Biochemist: How does a nanobody grip a patch of strands and loops that mixes aromatic rings, prolines and charged side chains, when every polar group it covers has to give up water? That is the problem on our target, an AraC family ligand binding domain-containing protein from Chloroflexota.

The target sequence is: MELKITPWTKEETATADELLEQMDDYDSKVYRWASPPDYVFAGHTHGYHKLLYVVEGSIKFDFPTRHKSVTLNPGDRLELPAGIRHSAIAGASGVECLEAHIY

The starting nanobody is: EVQLVESGGGVVQPGGSLRLSCAASGFTFSDYAMYWYRQAAGIERELIASILNENWAFYVDSVKGRFTISRDNSENTMYLQMNSLRAEDTGLYYCAKGARPTGVIEFNAEYLDYWGQGTLVTVSS

The predicted pose of the binder on its target:
């Protein structure tokens, strides 16, 4: 898995059901979670690959070792390989996400 | 041992009010998001409100403006103030605890680790 951001390109607002259909690992548990406006997720790494979709609101990810920063909006997909250092901050309206861990 | 004990249910008329309590023990209460679910007869439990901390709560649309979730971390107790009750609010009300101390509210009930026994709310004329 490579670090990859796939933006939502359709005119219609993505629904949670559509995003769940795009999650391709049938054995992976899917977390659905929300965070308050401006909540800071401290920098860290994980030993698993992460698949994340934004359902509502926004979240900005920073990847300091890759000199990259991206804001994810509803429908956007993040593929985050294990071992990539990242931090994040929820947008001004908070964020709701679907998340799966791939081992 | 984690325990969650709901109380405050009862019979009320439409338009009435009730205040539910969930007394928690066996864990560091302030570290965890807490949840209210309800179950009407013949259907699955549904999330109605959740609270991350004293300043951040989520409500489903059907209860917004009518229900207020709160918590008192010094008393290890979560509350649900229910106003303007309707017949469709009838059901068994459960409190639940998140599985991990995180800065997020979890919407998938499968990942909540402890549940109370429930307290019955009946809204009828």
């Amino acid at each position: 898995m490579e670090l990859k951001i796939t933006p939502w390109t359709k005119e219609e607002t993505a629904t949670a059901d559509e995003l769940l259909e795009q999650m391709d690992d049938y054995d992976s548990k899917v977390y659905r979670w929300a965070s308050p406006p401006d909540y800071v997720f401290a920098g860290h790494t994980h030993g698993y690959h992460k698949l994340l979709y934004v359902v509502e609101g926004s979240i900005k990810f920073d990847f300091p070792t890759r000199h990259k920063s991206v804001t994810l909006n509803p429908g956007d997909r993040l593929e985050l390989p294990a071992g990539i250092r990242h931090s994040a901050i929820a947008g001004a309206s908070g964020v709701e996400c679907l998340e799966a861990h791939i081992y | 041992e984690v325990q969650l004990v709901e109380s405050g249910g009862g019979v009320v008329q439409p338009g009435g009010s009730l205040r539910l309590s969930c007394a928690a023990s066996g864990f560091t209460f302030s570290d965890y998001a807490m949840y209210w679910y309800r179950q009407a007869a013949g259907i699955e439990r549904e999330l109605i409100a959740s609270i991350l901390n004293e300043n951040w709560a989520f409500y489903v649309d059907s209860v917004k403006g009518r229900f207020t979730i709160s918590r008192d971390n010094s008393e290890n107790t979560m509350y649900l103030q229910m106003n303007s009750l309707r017949a469709e609010d009838t059901g068994l009300y459960y409190c639940a605890k998140g599985a991990r101390p995180t800065g997020v509210i979890e919407f998938n009930a499968e990942y909540l680790d402890y549940w109370g026994q429930g307290t019955l709310v009946t809204v009828s004329s």

Structural biologist: Every structure and every effect on binding here is computed by a predictive model, not measured. Residues are numbered sequentially along each chain, without an antibody numbering scheme, and each round makes one mutation in the best design so far.

Biochemist: Take valine in place of Gly103, in CDR3. Which binds more strongly, the variant or the start?

Structural biologist: The start is predicted to, so glycine stays. Its backbone hydrogen-bonds to the target's Ser35. The valine variant cannot be placed reliably on the target, so I can't describe its contacts. Perhaps the loop needs glycine's small size or backbone freedom.

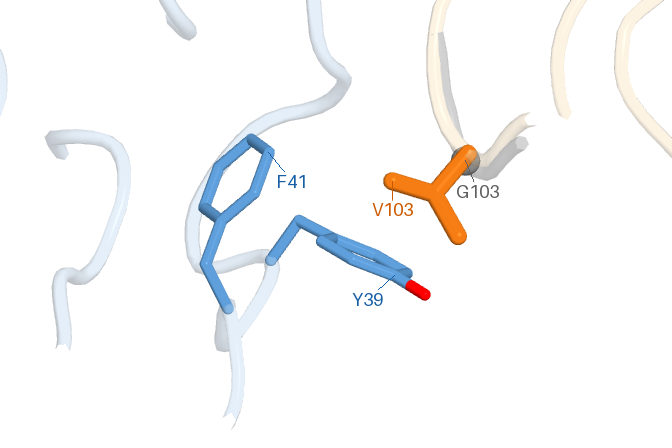
Valine in place of Gly103, with the old residue gray, the new one orange, and the target's Tyr39 and Phe41 blue. Dashes in these pictures mark polar contacts in a single prediction; the text goes by what most predictions agree on, which may be fewer bonds.

Biochemist: With threonine in place of Glu106, also in CDR3, is binding up, down or flat?

Structural biologist: Far up, in the prediction, and this becomes the best design so far. Glutamate hydrogen-bonds to the backbone of the target's Arg32, whereas threonine only grazes Arg32 and Trp33. The gains are nearby: the binder's Asn108 now bonds to that Arg32 backbone, and its Val104 and Ile105 settle against the target's Ser35 and Ala34, respectively. I infer that the shorter, uncharged side chain lets the loop seat better.

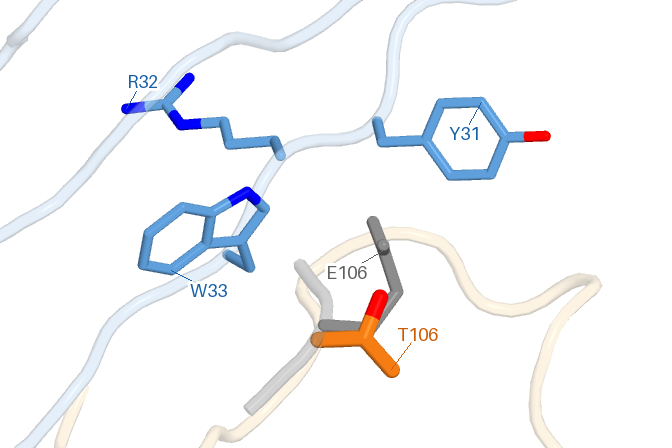
Threonine in place of Glu106, beside the target's Tyr31, Arg32 and Trp33.

Biochemist: Does glutamine in place of Trp56, in CDR2, hurt or help?

Structural biologist: It hurts predicted binding badly, so we keep tryptophan. The indole lies across the target's Ala34, Ser35 and Pro36, while glutamine reaches only Pro36. The binder's Ile105 also loses its packing against Ala34. A flexible amide seems a poor substitute for a broad ring.

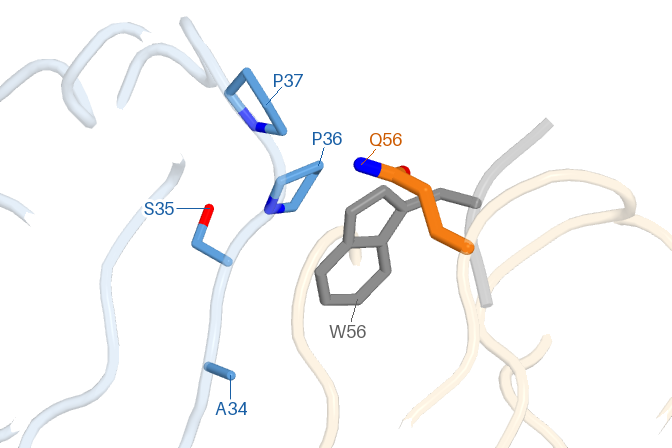
Glutamine in place of Trp56, with the target's Ala34, Ser35, Pro36 and Pro37.

Biochemist: How does proline in place of Val104, in CDR3, rank against the best design so far?

Structural biologist: They look equivalent in the model, and valine stays. Both small, nonpolar residues rest against the target's Trp33, Ala34, Ser35 and Phe41. The binder's Gly103 gains a backbone hydrogen bond to the target's Tyr39, while the binder's Tyr111 loses a hydrogen bond to the target's Tyr31. Those changes may cancel.

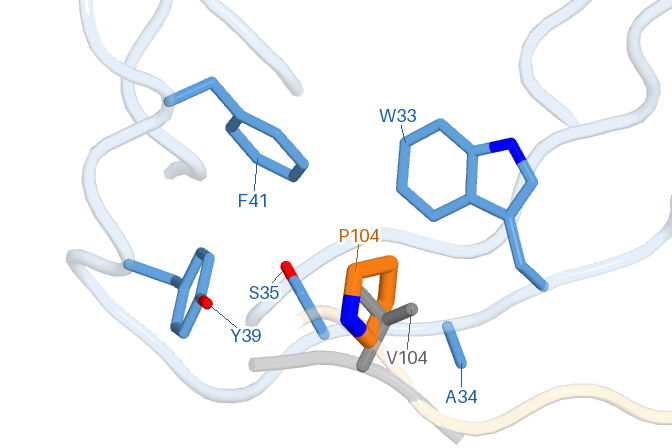
Proline in place of Val104, with the target's Trp33, Ala34, Ser35, Tyr39 and Phe41.

Biochemist: Up, down or flat with aspartate in place of Asn55, in CDR2?

Structural biologist: Flat, as computed, so it isn't carried forward. Neither residue makes lasting contact with the target, which probably explains why the added charge matters so little.

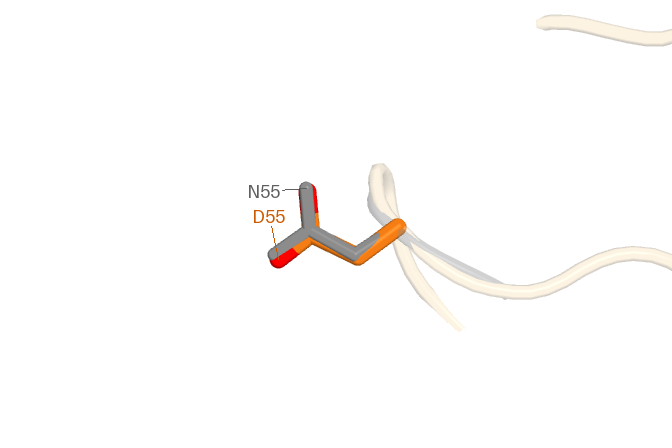
Aspartate in place of Asn55, with no target residue near enough to draw.

Biochemist: Does leucine in place of Val104 hurt or help?

Structural biologist: Neither, by the prediction, and we stay with valine. Leucine keeps the target's Trp33, Ser35 and Phe41 but trades Ala34 for Tyr39, and the binder's Trp56 picks up the target's Pro37. The longer side chain shifts the contacts without an evident net gain.

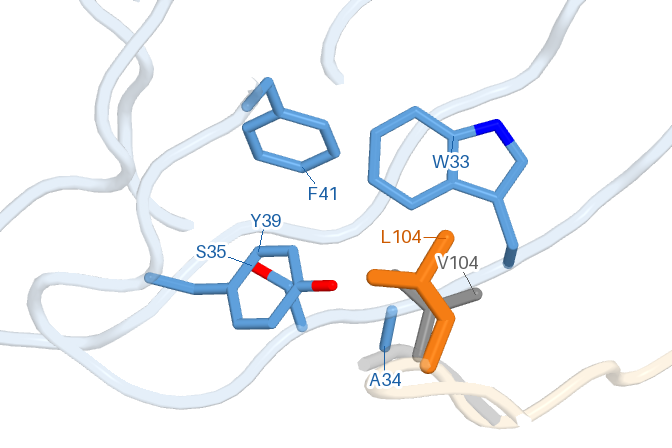
Leucine in place of Val104, with the target's Trp33, Ala34, Ser35, Tyr39 and Phe41.

Biochemist: Rank tryptophan in place of Val104 against the best design so far. Which is stronger?

Structural biologist: The variant appears stronger in the model, and we carry it forward along with Thr106. Tryptophan gives up the target's Ala34 and lies against Trp33, Ser35, Tyr39 and Phe41. Leucine reaches those same residues, so the partners alone don't explain the gain. A large, flat indole may cover this aromatic cluster more fully.

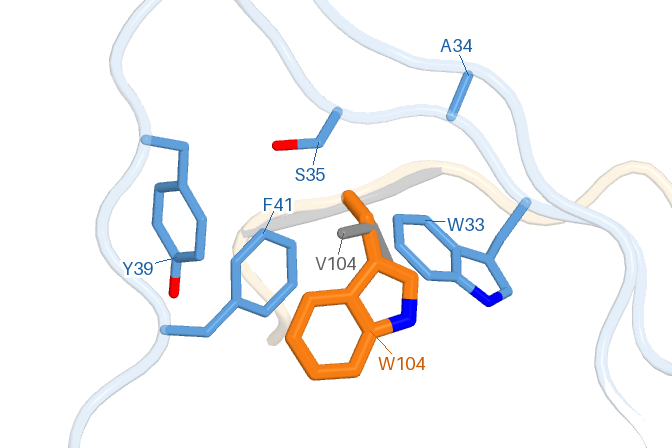
Tryptophan in place of Val104, with the target's Trp33, Ala34, Ser35, Tyr39 and Phe41.

Biochemist: Which way does binding go with phenylalanine in place of Trp56?

Structural biologist: Down, the model says, so Trp56 remains. In the current design it spans the target's Ala34, Ser35, Pro36 and Pro37. Phenylalanine holds all but Pro37. Aromatic faces sit well against proline rings, and the smaller ring apparently cannot cover the whole stretch.

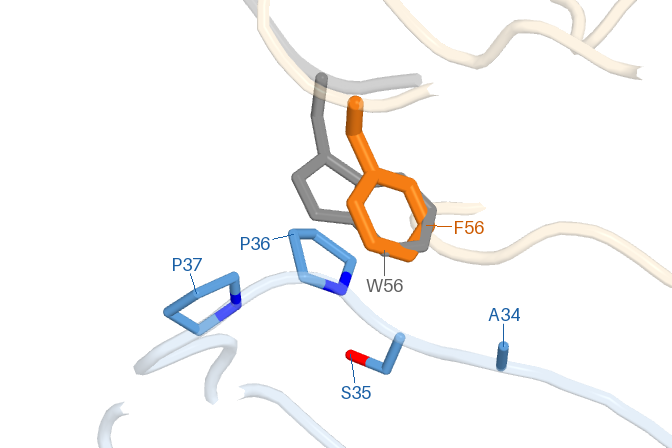
Phenylalanine in place of Trp56, with the target's Ala34 through Pro37.

Biochemist: Does serine in place of Gly103 help or hurt?

Structural biologist: It is predicted to hurt a great deal, and is dropped. Here glycine just skims the target's Ser35, Pro36 and Tyr39. Serine presses against Tyr39, and the binder's Thr106 gains a hydrogen bond to the backbone of the target's Arg32. Those additions don't account for the loss. Even a small side chain may strain this part of the loop.

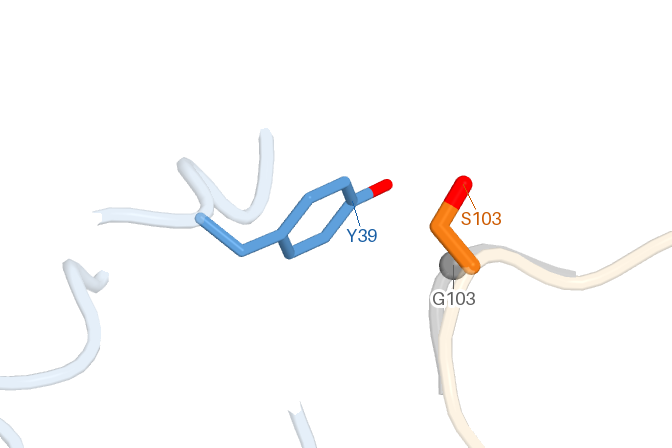
Serine in place of Gly103, next to the target's Tyr39.

Biochemist: Which binds more strongly, the best design so far or one with glycine in place of Trp56?

Structural biologist: The best design so far, by a wide predicted margin, so it stands. The indole's coverage of the target's Ala34 through Pro37 shrinks to a faint touch on Pro36. The binder's Phe58 comes against the target's Ala34, and the binder's Gly103 backbone bonds to the target's Ser35, but these evidently don't replace the ring.

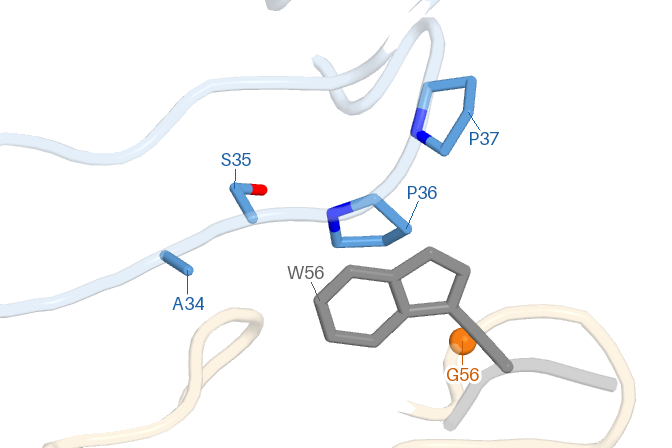
Glycine in place of Trp56, with the target's Ala34 through Pro37.

Biochemist: In this round it's glutamate in place of Phe107, in CDR3. Up, down or flat?

Structural biologist: Sharply down in the prediction, and phenylalanine stays. It makes a backbone-to-backbone hydrogen bond with the target's Arg32 and nestles against Arg32, Trp33, Ala34 and Glu96. Glutamate keeps that bond and adds another to the same backbone, but packs only against Arg32.

The binder's Phe58 moves onto the target's Arg32, Ala34 and Glu96. Meanwhile the binder's Asn108 loses its bonds to the target's Val30 and Arg32 backbone, and the binder's Glu110 stops packing against the target's Lys29. The ring seems to anchor the stretch of CDR3 that follows it.

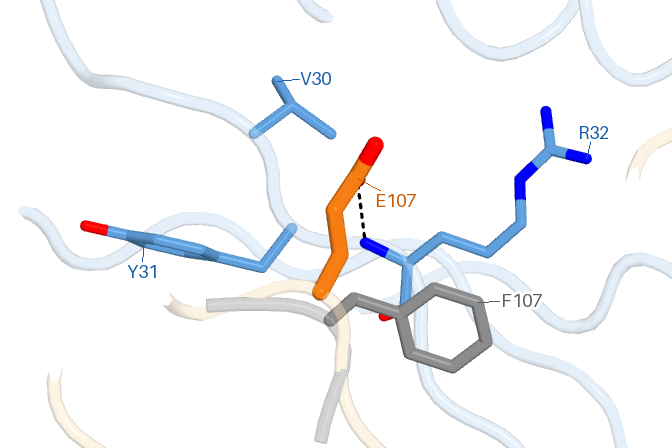
Glutamate in place of Phe107, with the old binder laid onto the new pose beside the target's Val30, Tyr31 and Arg32.

Biochemist: Does leucine in place of Trp56 hurt or help?

Structural biologist: It hurts modelled binding severely and isn't kept. Leucine retains the target's Ser35 and Pro36 but misses Ala34 and Pro37, the two ends of tryptophan's footprint. The binder's Phe58 gains packing against Ala34 while its Ile105 loses it. Being hydrophobic is apparently not enough here.

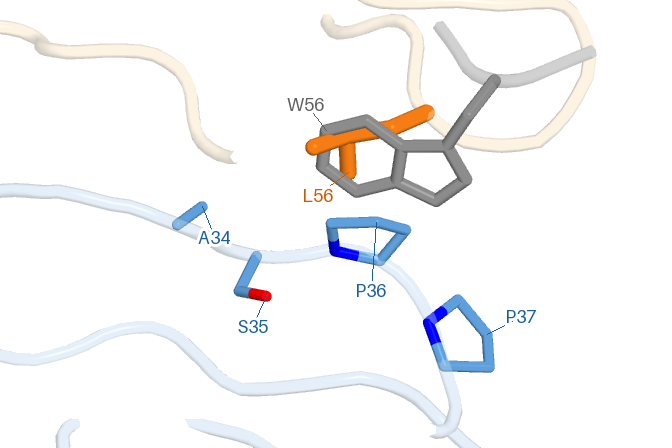
Leucine in place of Trp56, with the target's Ala34 through Pro37.

Biochemist: How does methionine in place of Gly103 compare with the best design so far?

Structural biologist: The glycine version is expected to bind far more strongly, so we keep it. Methionine leans on the target's Tyr39, where glycine only brushes Ser35, Pro36 and Tyr39. Again the contacts don't explain the loss. With branched, small polar and long flexible side chains all faring worse, I suspect the loop needs a conformation or close approach that glycine allows best.

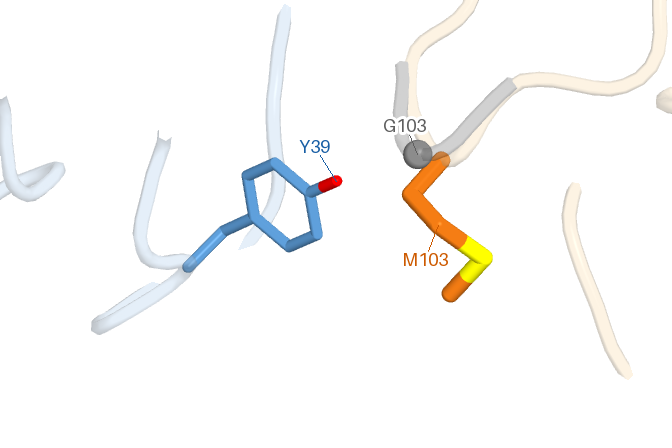
Methionine in place of Gly103, next to the target's Tyr39.

Biochemist: Is binding up, down or flat with serine in place of Phe107?

Structural biologist: Down, as computed, so Phe107 remains. Like glutamate, serine keeps the backbone pairing and packing with the target's Arg32 and adds a hydrogen bond there, but loses Trp33, Ala34 and Glu96. On the binder, Phe58 again fills in, and Asn108 and Glu110 lose the same contacts. Since serine is neutral, charge alone is unlikely to explain both results, and the missing ring is the likelier shared cause.

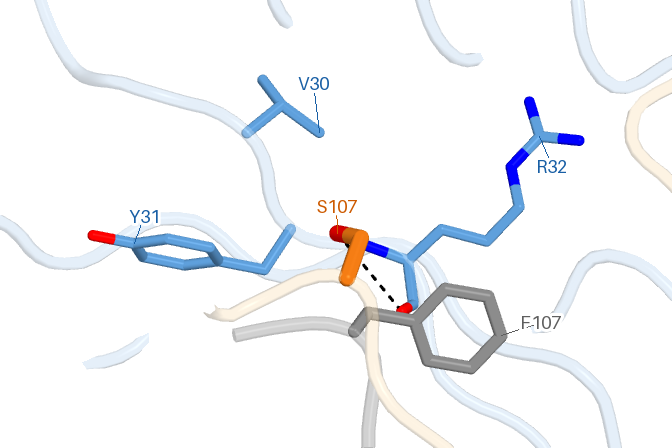
Serine in place of Phe107, with the old binder laid onto the new pose beside the target's Val30, Tyr31 and Arg32.

Biochemist: Now that the binder carries Trp104, does aspartate in place of Asn55 hurt or help?

Structural biologist: Neither, in the model, and asparagine stays. As before, neither side chain engages the target consistently.

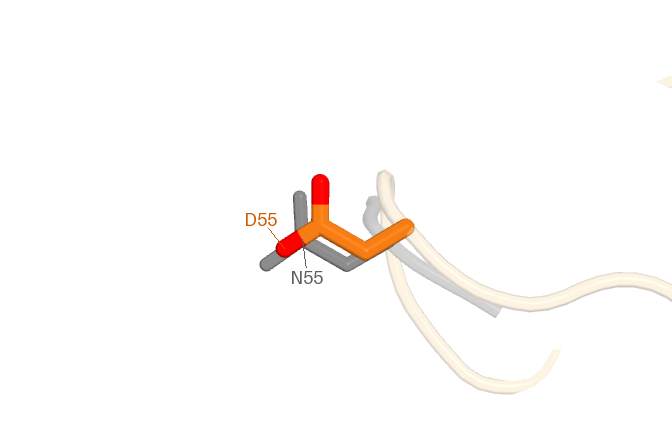
Aspartate in place of Asn55, with no target residue close enough to show.

Biochemist: Rank threonine in place of Leu52, in CDR2, against the best design so far.

Structural biologist: The variant is predicted to be stronger and becomes the best design so far. Leucine sits against the target's Pro36, while threonine hardly reaches it, so the contacts offer no clear reason. A smaller, more polar residue might ease crowding near that proline, but that is conjecture.

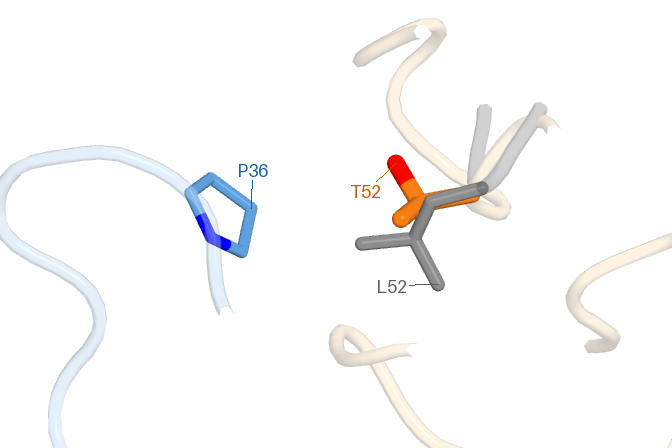
Threonine in place of Leu52, near the target's Pro36.

Biochemist: Up, down or flat with valine in place of Phe107?

Structural biologist: Far down in the prediction, so phenylalanine is retained. Valine loses the backbone bond to the target's Arg32, packs only against Trp33, and the nanobody shifts position. Its Trp56 and Trp104 both leave the target's Ser35, and Trp104 leaves Tyr39 too. The binder's Asn53 now hydrogen-bonds to that tyrosine, while its Gly103 backbone bonds to that serine and its Ile105 packs there. These new contacts apparently can't make up for the lost anchor.

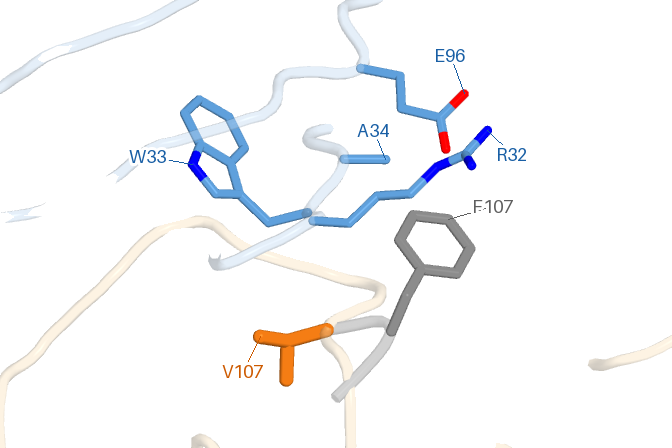
Valine in place of Phe107, with the target's Arg32, Trp33, Ala34 and Glu96.

Biochemist: Which design is best overall?

Structural biologist: The one with threonine in place of Leu52, tryptophan in place of Val104 and threonine in place of Glu106. It is predicted to bind far better than the start, and its interface is modelled with confidence.

Its sequence is: EVQLVESGGGVVQPGGSLRLSCAASGFTFSDYAMYWYRQAAGIERELIASITNENWAFYVDSVKGRFTISRDNSENTMYLQMNSLRAEDTGLYYCAKGARPTGWITFNAEYLDYWGQGTLVTVSS

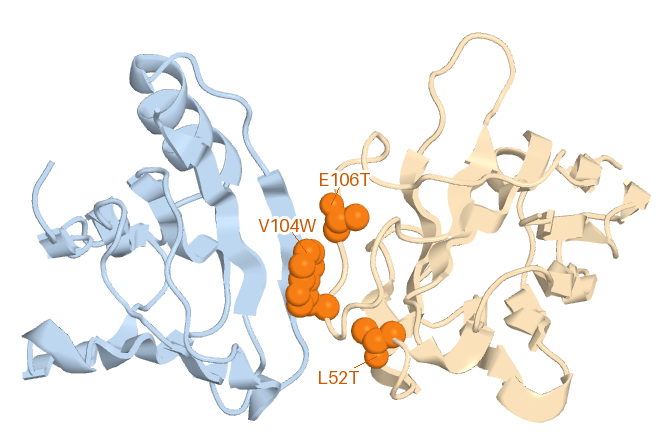
The whole final complex, with the target pale blue, the binder pale orange and the side chains that differ from the start as orange spheres.

Biochemist: So what does this target want from a binder?

Structural biologist: The predictions favor large aromatic side chains around a CDR3 that pairs with the target's backbone. The binder's Trp56 covers the target's Ala34 through Pro37, its Trp104 meets the target's Trp33, Ser35, Tyr39 and Phe41, and its Phe107 lies on the target's Arg32, Trp33, Ala34 and Glu96.

The pairing runs from the binder's Ile105 and Phe107 to the target's Ala34 and Arg32, with the binder's Asn108 bonding to the target's backbone at Val30 and Arg32. Farther along, the binder's Glu110 forms a salt bridge with the target's Lys29, and the binder's Tyr111 rests on that lysine and the target's Tyr31, hydrogen-bonding to the latter. No round varies binder positions 105, 108, 110 or 111, so their preferences remain open.

The predictions also favor glycine at binder position 103, and threonine over glutamate at 106 and over leucine at 52, while 55 accepts asparagine or aspartate. They argue against shrinking Trp56, removing the ring of Phe107 or adding a side chain at 103, even when new contacts appear in return.